User: The target is a WXG100 family type VII secretion protein from Paenibacillus, possibly a single domain: MKIDVQRESGIAREIGQHEVSLGAIKENLELYKESLRKSWDADETIHMTHAMELIQTSIGRVASSLRGIESDIISTANAIRQEEDAKEAAEIAAREAAMKQLKNSPHTK

The starting design is a 63-residue minibinder: MARRFRARGGSPEELEEILDILDEARRIIRELLGLDPDDEELREVFEDIEDLMRFIRRALRRA

The two are predicted to dock like this:
Amino acid sequence: MKIDVQRESGIAREIGQHEVSLGAIKENLELYKESLRKSWDADETIHMTHAMELIQTSIGRVASSLRGIESDIISTANAIRQEEDAKEAAEIAAREAAMKQLKNSPHTK
Amino acid sequence: MARRFRARGGSPEELEEILDILDEARRIIRELLGLDPDDEELREVFEDIEDLMRFIRRALRRA
């Protein structure tokens, strides 16, 4: 069964949507982090903003990784399909050559 | 600049909005963990998000 490039492209699109969403989340956390520093006591905000910074950093790395994975899924699916098509073409050619040999075999001059 | 402890806008609504953002991140990370359950980086950020959400919920209970 050949690889379904359309299905793989759909998976890549879902991953791309997650990458965009994580980027927006990271930006929104940055805005609220700044707002917390203005709105709350420093003691209450230190642990919270530190944890937000760690999460932002990790989300940024995950989003960057997803961007790469999205590209790799598309490229790999296309490469696999090309190999499968080449194999199928070779099998068809071999079958046709065998059929031609069978028809001509008893009368080889 | 004078600090207005209650009137500075340090409101439960701000913390609730941060919880909503974190909940959205948690859902996305959970979906990604469904694709790659053994990814340590995804597990770590999932736990960090849950820990911060618990901290914020405790802060919301301190009126």

Where do they meet?

Reply: Two binder helices lie against a largely hydrophobic, helical surface between target His18 and Leu66, with target Trp40 in an adjoining loop. All structures and outcomes here come from prediction, with no measurements of binding. Each mutant is compared with the parent sequence, meaning the best design so far.

User: Binder Arg62, in helix 2, forms a salt bridge with target Glu44. What does Arg62Lys do?

Reply: It is predicted to be tolerated, ranking about level with the parent sequence, which stays. Lysine makes no steady target contact, suggesting that the bridge contributes little.

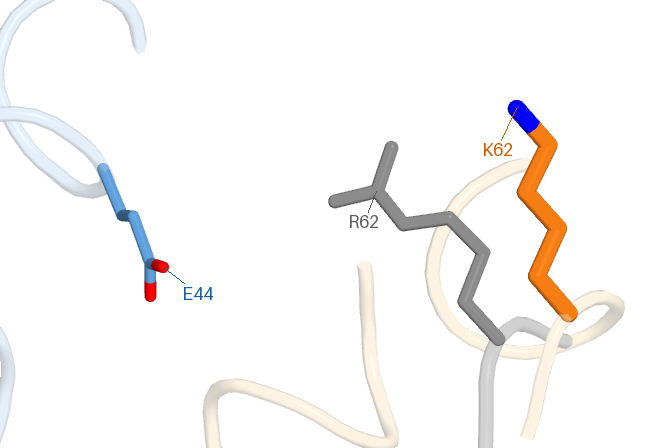
Arg62Lys near target Glu44, with the old side chain gray, the new one orange and target residues blue. The close-ups each come from a single predicted structure, whose polar contacts are dashed; the description keeps to bonds found in a majority of the models.

User: Binder Leu22, in helix 1, rests against target Leu29. What about Leu22Lys?

Reply: This mutant ranks far lower, and no reliable bound arrangement emerges. A charge probably suits this greasy patch poorly, since burying it means giving up water.

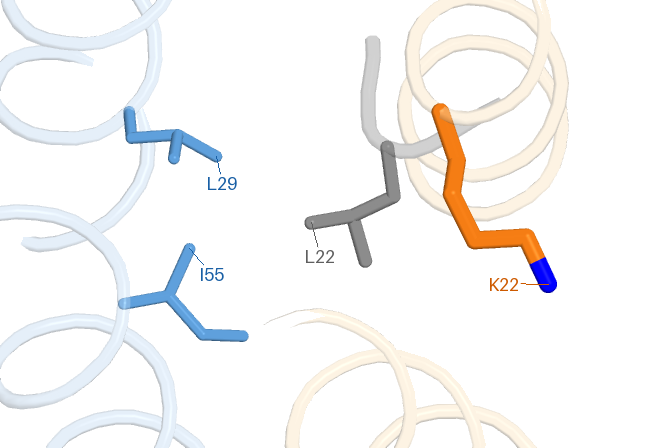
Leu22Lys overlaid on the parent's pose, with target Leu29 and Ile55.

User: Suppose Leu22Asp is paired with Glu24Tyr, where the binder's helix 1 glutamate touches target Ile25?

Reply: The pair is predicted to be severely damaging, leaving the binder's placement uncertain. Another charge at position 22 is a plausible cause, though the tyrosine's effect cannot be separated.

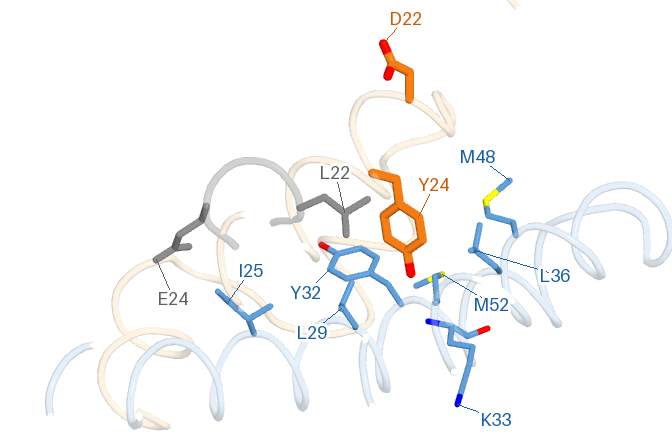
Leu22Asp and Glu24Tyr overlaid on the parent's pose, with target residues including Ile25, Leu29 and Tyr32.

User: Binder Ile21, in helix 1, sits among target Ile25, Asn28, Leu29 and Tyr32. How does Ile21Phe fare?

Reply: It scores far below the parent sequence, with no convincing docking. Phenylalanine is hydrophobic too, but its rigid ring may be too large for this space.

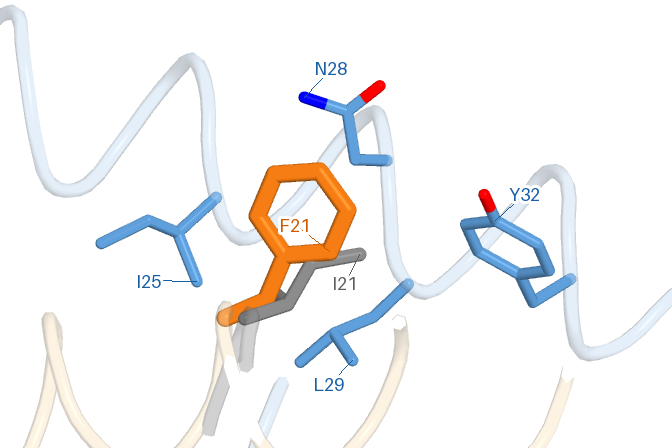
Ile21Phe with target Ile25, Asn28, Leu29 and Tyr32.

User: And Ile56Phe, where the binder's helix 2 meets target Met48?

Reply: That change is expected to reduce affinity sharply. The complex is no longer modelled with confidence, perhaps because the ring crowds the methionine or the binder's own helices.

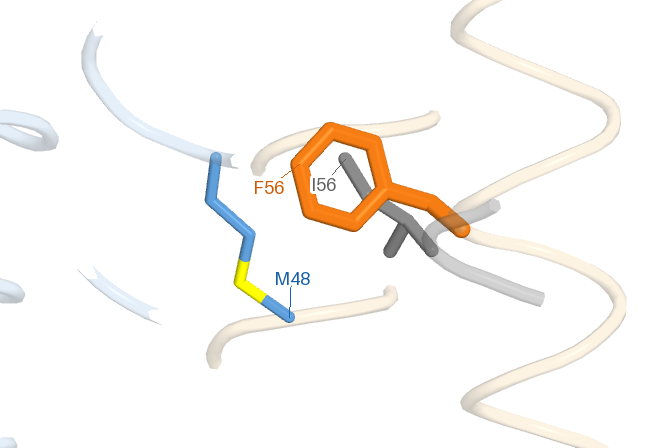
Ile56Phe beside target Met48.

User: Binder Gly9 lies in a loop and only grazes target Ser39. What happens with Gly9Phe?

Reply: The mutant ranks far lower and has no dependable pose. So faint a contact does not explain this, but glycine may permit a backbone turn that phenylalanine resists.

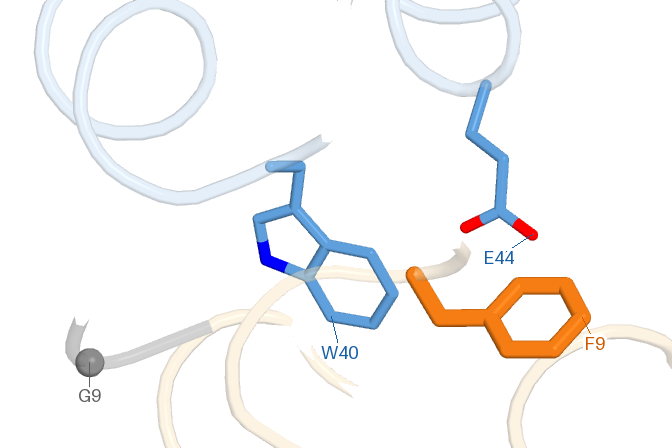
Gly9Phe overlaid on the parent's pose, with target Trp40 and Glu44.

User: Binder Arg8, in that loop, brushes target Ser39, while binder Leu52 in helix 2 contacts target Met48, Ala51, Met52 and Ile55. What of Arg8Ala with Leu52Phe?

Reply: Together they score below the parent sequence. Ala8 still brushes the serine, but Phe52 loses target Ile55. Binder Glu14 also stops packing against target Tyr32, and binder Leu15 leaves target Met48. The ring may wedge the surfaces apart, although neither change is tested alone.

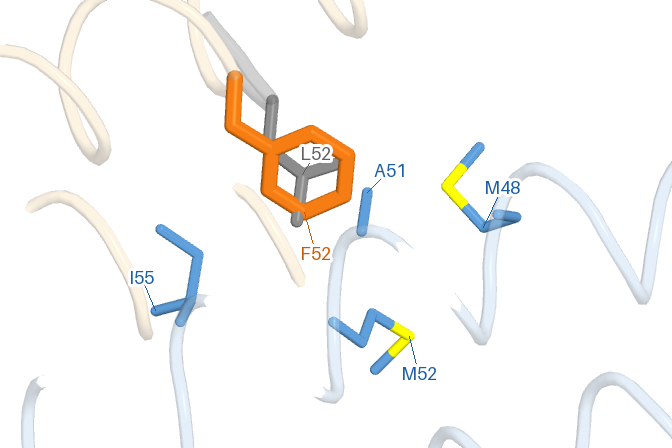
Leu52Phe with target Met48, Ala51, Met52 and Ile55.

User: Binder Val45, in helix 2, leans on target Ser58. How does Val45Ile compare?

Reply: It ranks lower. Ile45 still touches only the serine, and binder Arg4 gains a salt bridge to target Glu44. These contacts leave the decline unexplained; isoleucine's particular shape may fit awkwardly.

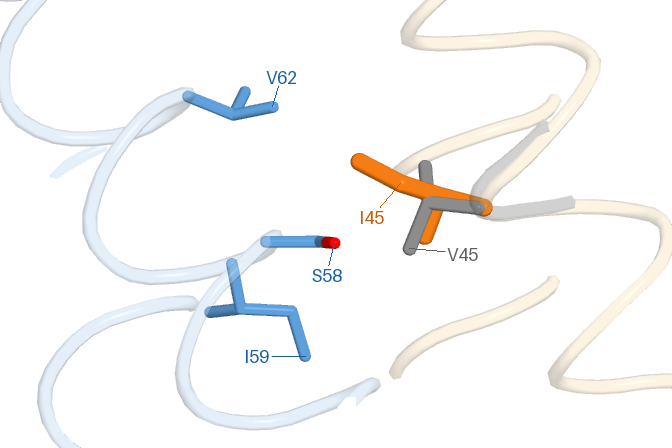
Val45Ile with target Ser58, Ile59 and Val62.

User: Binder Arg3, in a loop, has no lasting target contact, and binder Glu31 in helix 1 hydrogen-bonds to target His18. What do Arg3Gln and Glu31Asp do together?

Reply: They are predicted to be tolerated, with no real gain, so the parent sequence stands. Gln3 remains off the target, and the shorter Asp31 scarcely reaches the histidine. That hydrogen bond appears dispensable.

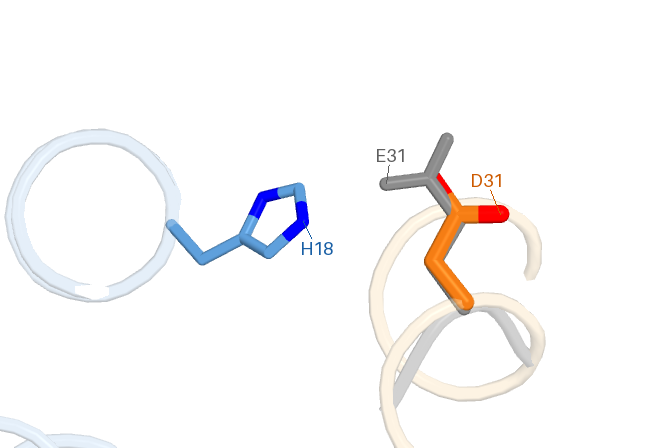
Glu31Asp beside target His18.

User: What if Leu22Lys comes with Val45Leu, replacing the binder residues against target Leu29 and Ser58 respectively?

Reply: The combination is predicted to be very damaging, and yields no trustworthy complex. Leu22Lys does the same alone, so this says little about leucine at position 45.

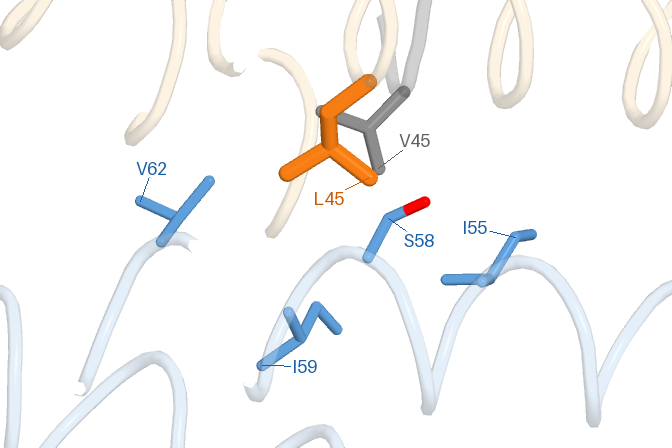
Val45Leu with target Ile55, Ser58, Ile59 and Val62.

User: In helix 1, binder Leu15 touches target Met48 and binder Leu32 touches target Leu66. How about Leu15Met with Leu32Val?

Reply: This mutant scores far below the parent sequence, without a credible binding mode. Valine may fall short of its partner, or flexible methionine may pack less firmly; either or both could be responsible.

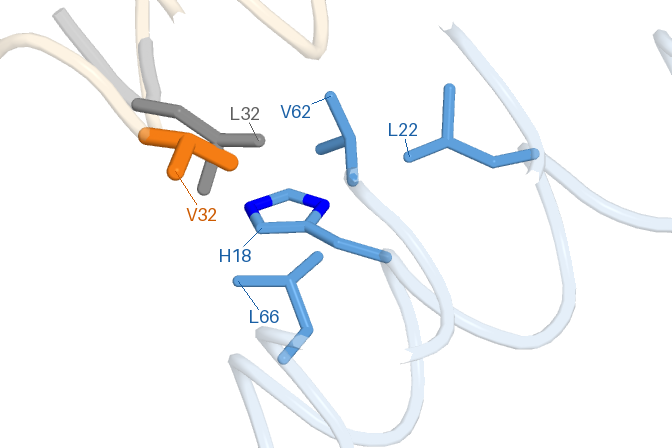
Leu32Val with target His18, Leu22, Val62 and Leu66.

User: Back at binder Ile21, amid target Ile25, Asn28, Leu29 and Tyr32, what does Ile21Leu give?

Reply: It is expected to enhance affinity, and this mutant becomes the parent sequence. Leu21 keeps the same neighbours, so the contacts alone do not explain the gain. Leucine favors helices more than isoleucine does, and may settle in better while avoiding phenylalanine's bulk.

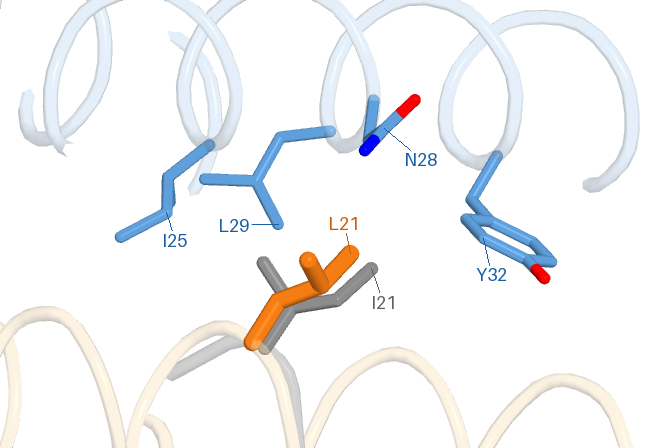
Ile21Leu with target Ile25, Asn28, Leu29 and Tyr32.

User: Binder Leu22 now contacts target Ile55 as well as Leu29. What about Leu22Ile?

Reply: It ranks lower. Ile22 keeps target Leu29 but loses Ile55, although binder Ile29 picks up target Val62. Hydrophobicity alone seems insufficient here: leucine branches farther from the backbone, which probably lets it span both partners.

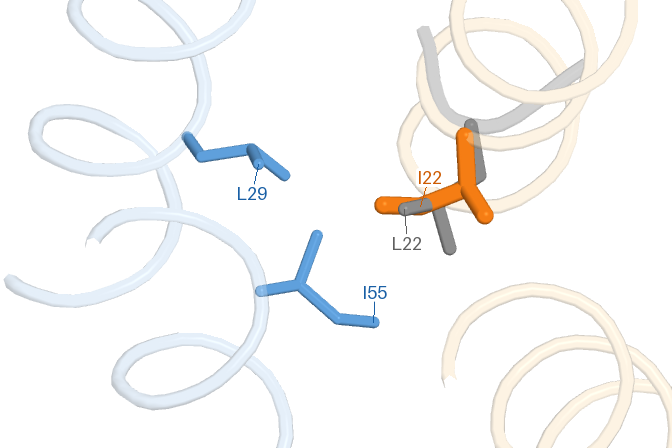
Leu22Ile with target Leu29 and Ile55.

User: In this parent sequence, the binder's loop residue Arg8 lies against target Glu44. How does Arg8Tyr do?

Reply: The change is predicted to be damaging. Tyr8 trades the glutamate for target Trp40, and that aromatic contact may not make up for removing a positive charge near an acidic residue.

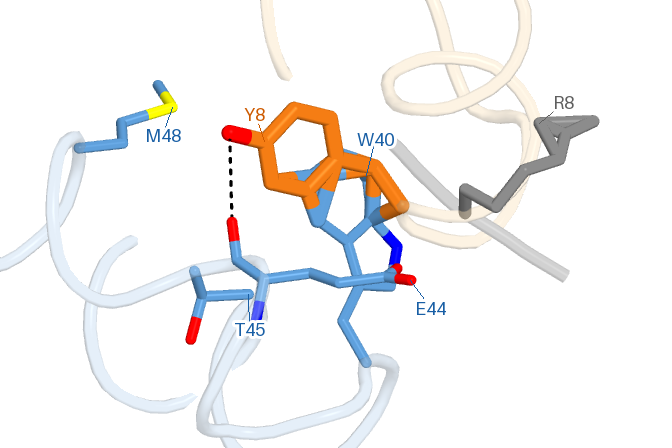
Arg8Tyr with target Trp40, Glu44, Thr45 and Met48.

User: Binder Phe55, in helix 2, covers target His47 and Met48. What is the effect of Phe55Leu?

Reply: It scores about the same and is not carried forward. Leu55 keeps both partners, so a hydrophobic side chain seems sufficient without a ring.

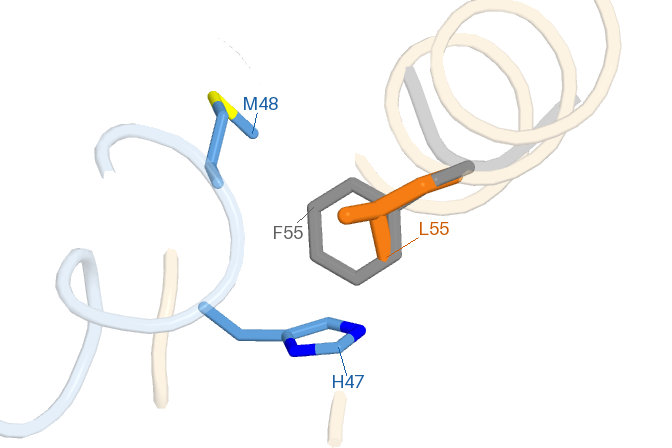
Phe55Leu with target His47 and Met48.

User: Binder Ser11, in the loop before helix 1, makes no consistent target contact. And Ser11Pro?

Reply: This is predicted to be advantageous, and joins Ile21Leu in the parent sequence. Pro11 nestles against target Leu36 and Trp40, while binder Ile18 gains target Met48. Proline likely supplies a compact nonpolar surface and may also stiffen the approach to the helix.

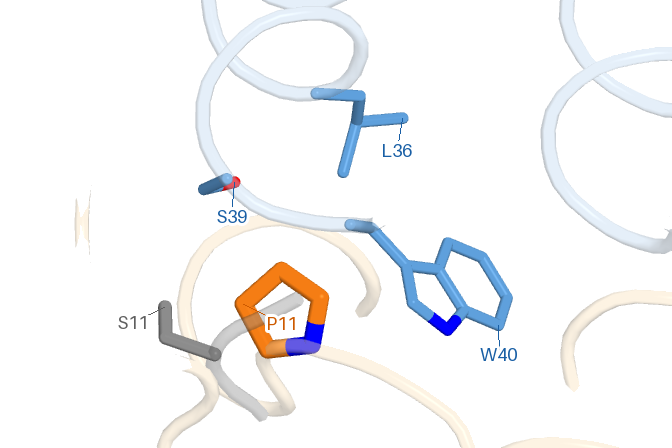
Ser11Pro with target Leu36, Ser39 and Trp40.

User: Binder Glu14, in helix 1, now lies against target Tyr32, Ser35 and Leu36 and hydrogen-bonds to Ser35 and Ser39. Binder Val45 still meets target Ser58. What about Glu14Ile with Val45Leu?

Reply: The mutant ranks higher and becomes the parent sequence. Ile14 gives up the hydrogen bonds but keeps the packing, while Leu45 reaches target Ile55 and Ile59 as well as Ser58. Isoleucine may suit the nonpolar neighbours better than a charge, and leucine extends where Ile45 does not. The credit cannot be divided between them.

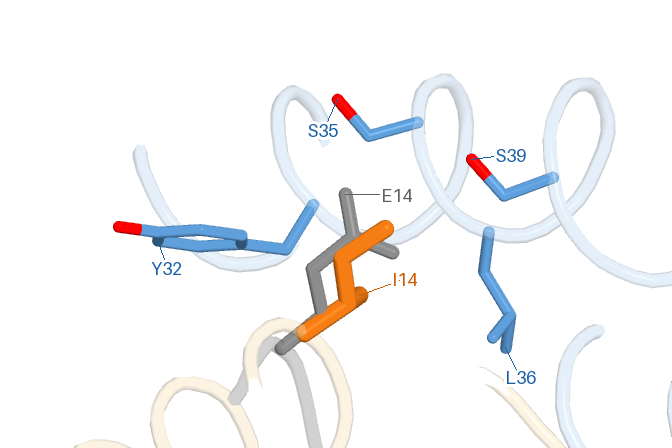
Glu14Ile with target Tyr32, Ser35, Leu36 and Ser39.

User: Which design is best overall?

Reply: The one carrying Ser11Pro, Glu14Ile, Ile21Leu and Val45Leu ranks far higher than the start, with a confidently predicted interface: MARRFRARGGPPEILEEILDLLDEARRIIRELLGLDPDDEELRELFEDIEDLMRFIRRALRRA

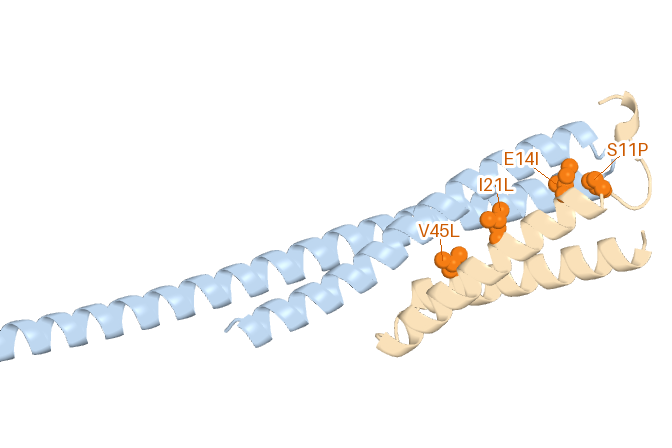
The final complex, with the target pale blue, the binder pale orange and side chains that differ from the start as orange spheres.

User: So what does this target want from a binder?

Reply: The predictions favor closely fitted aliphatic side chains. On binder helix 1, that means leucine at 21 against target Ile25, Leu29 and Tyr32, and leucine at 22 spanning target Leu29 and Ile55. Proline at binder position 11 extends the interface to target Leu36 and Trp40. Isoleucine at 14 and leucine at 45 are favored as a pair, the latter reaching target Ile55 and Ile59.

Binder Leu15, Leu52 and Ile56 surround target Met48, and binder Leu32 meets target Leu66. All are best kept, though only Ile56 is tested alone. Binder position 55 accepts phenylalanine or leucine, and the polar contacts at 31 and 62 appear optional.

The predictions argue against a charge at binder position 22, isoleucine at 22 or 45, and aromatic rings at 8, 9, 21, 56 and possibly 52.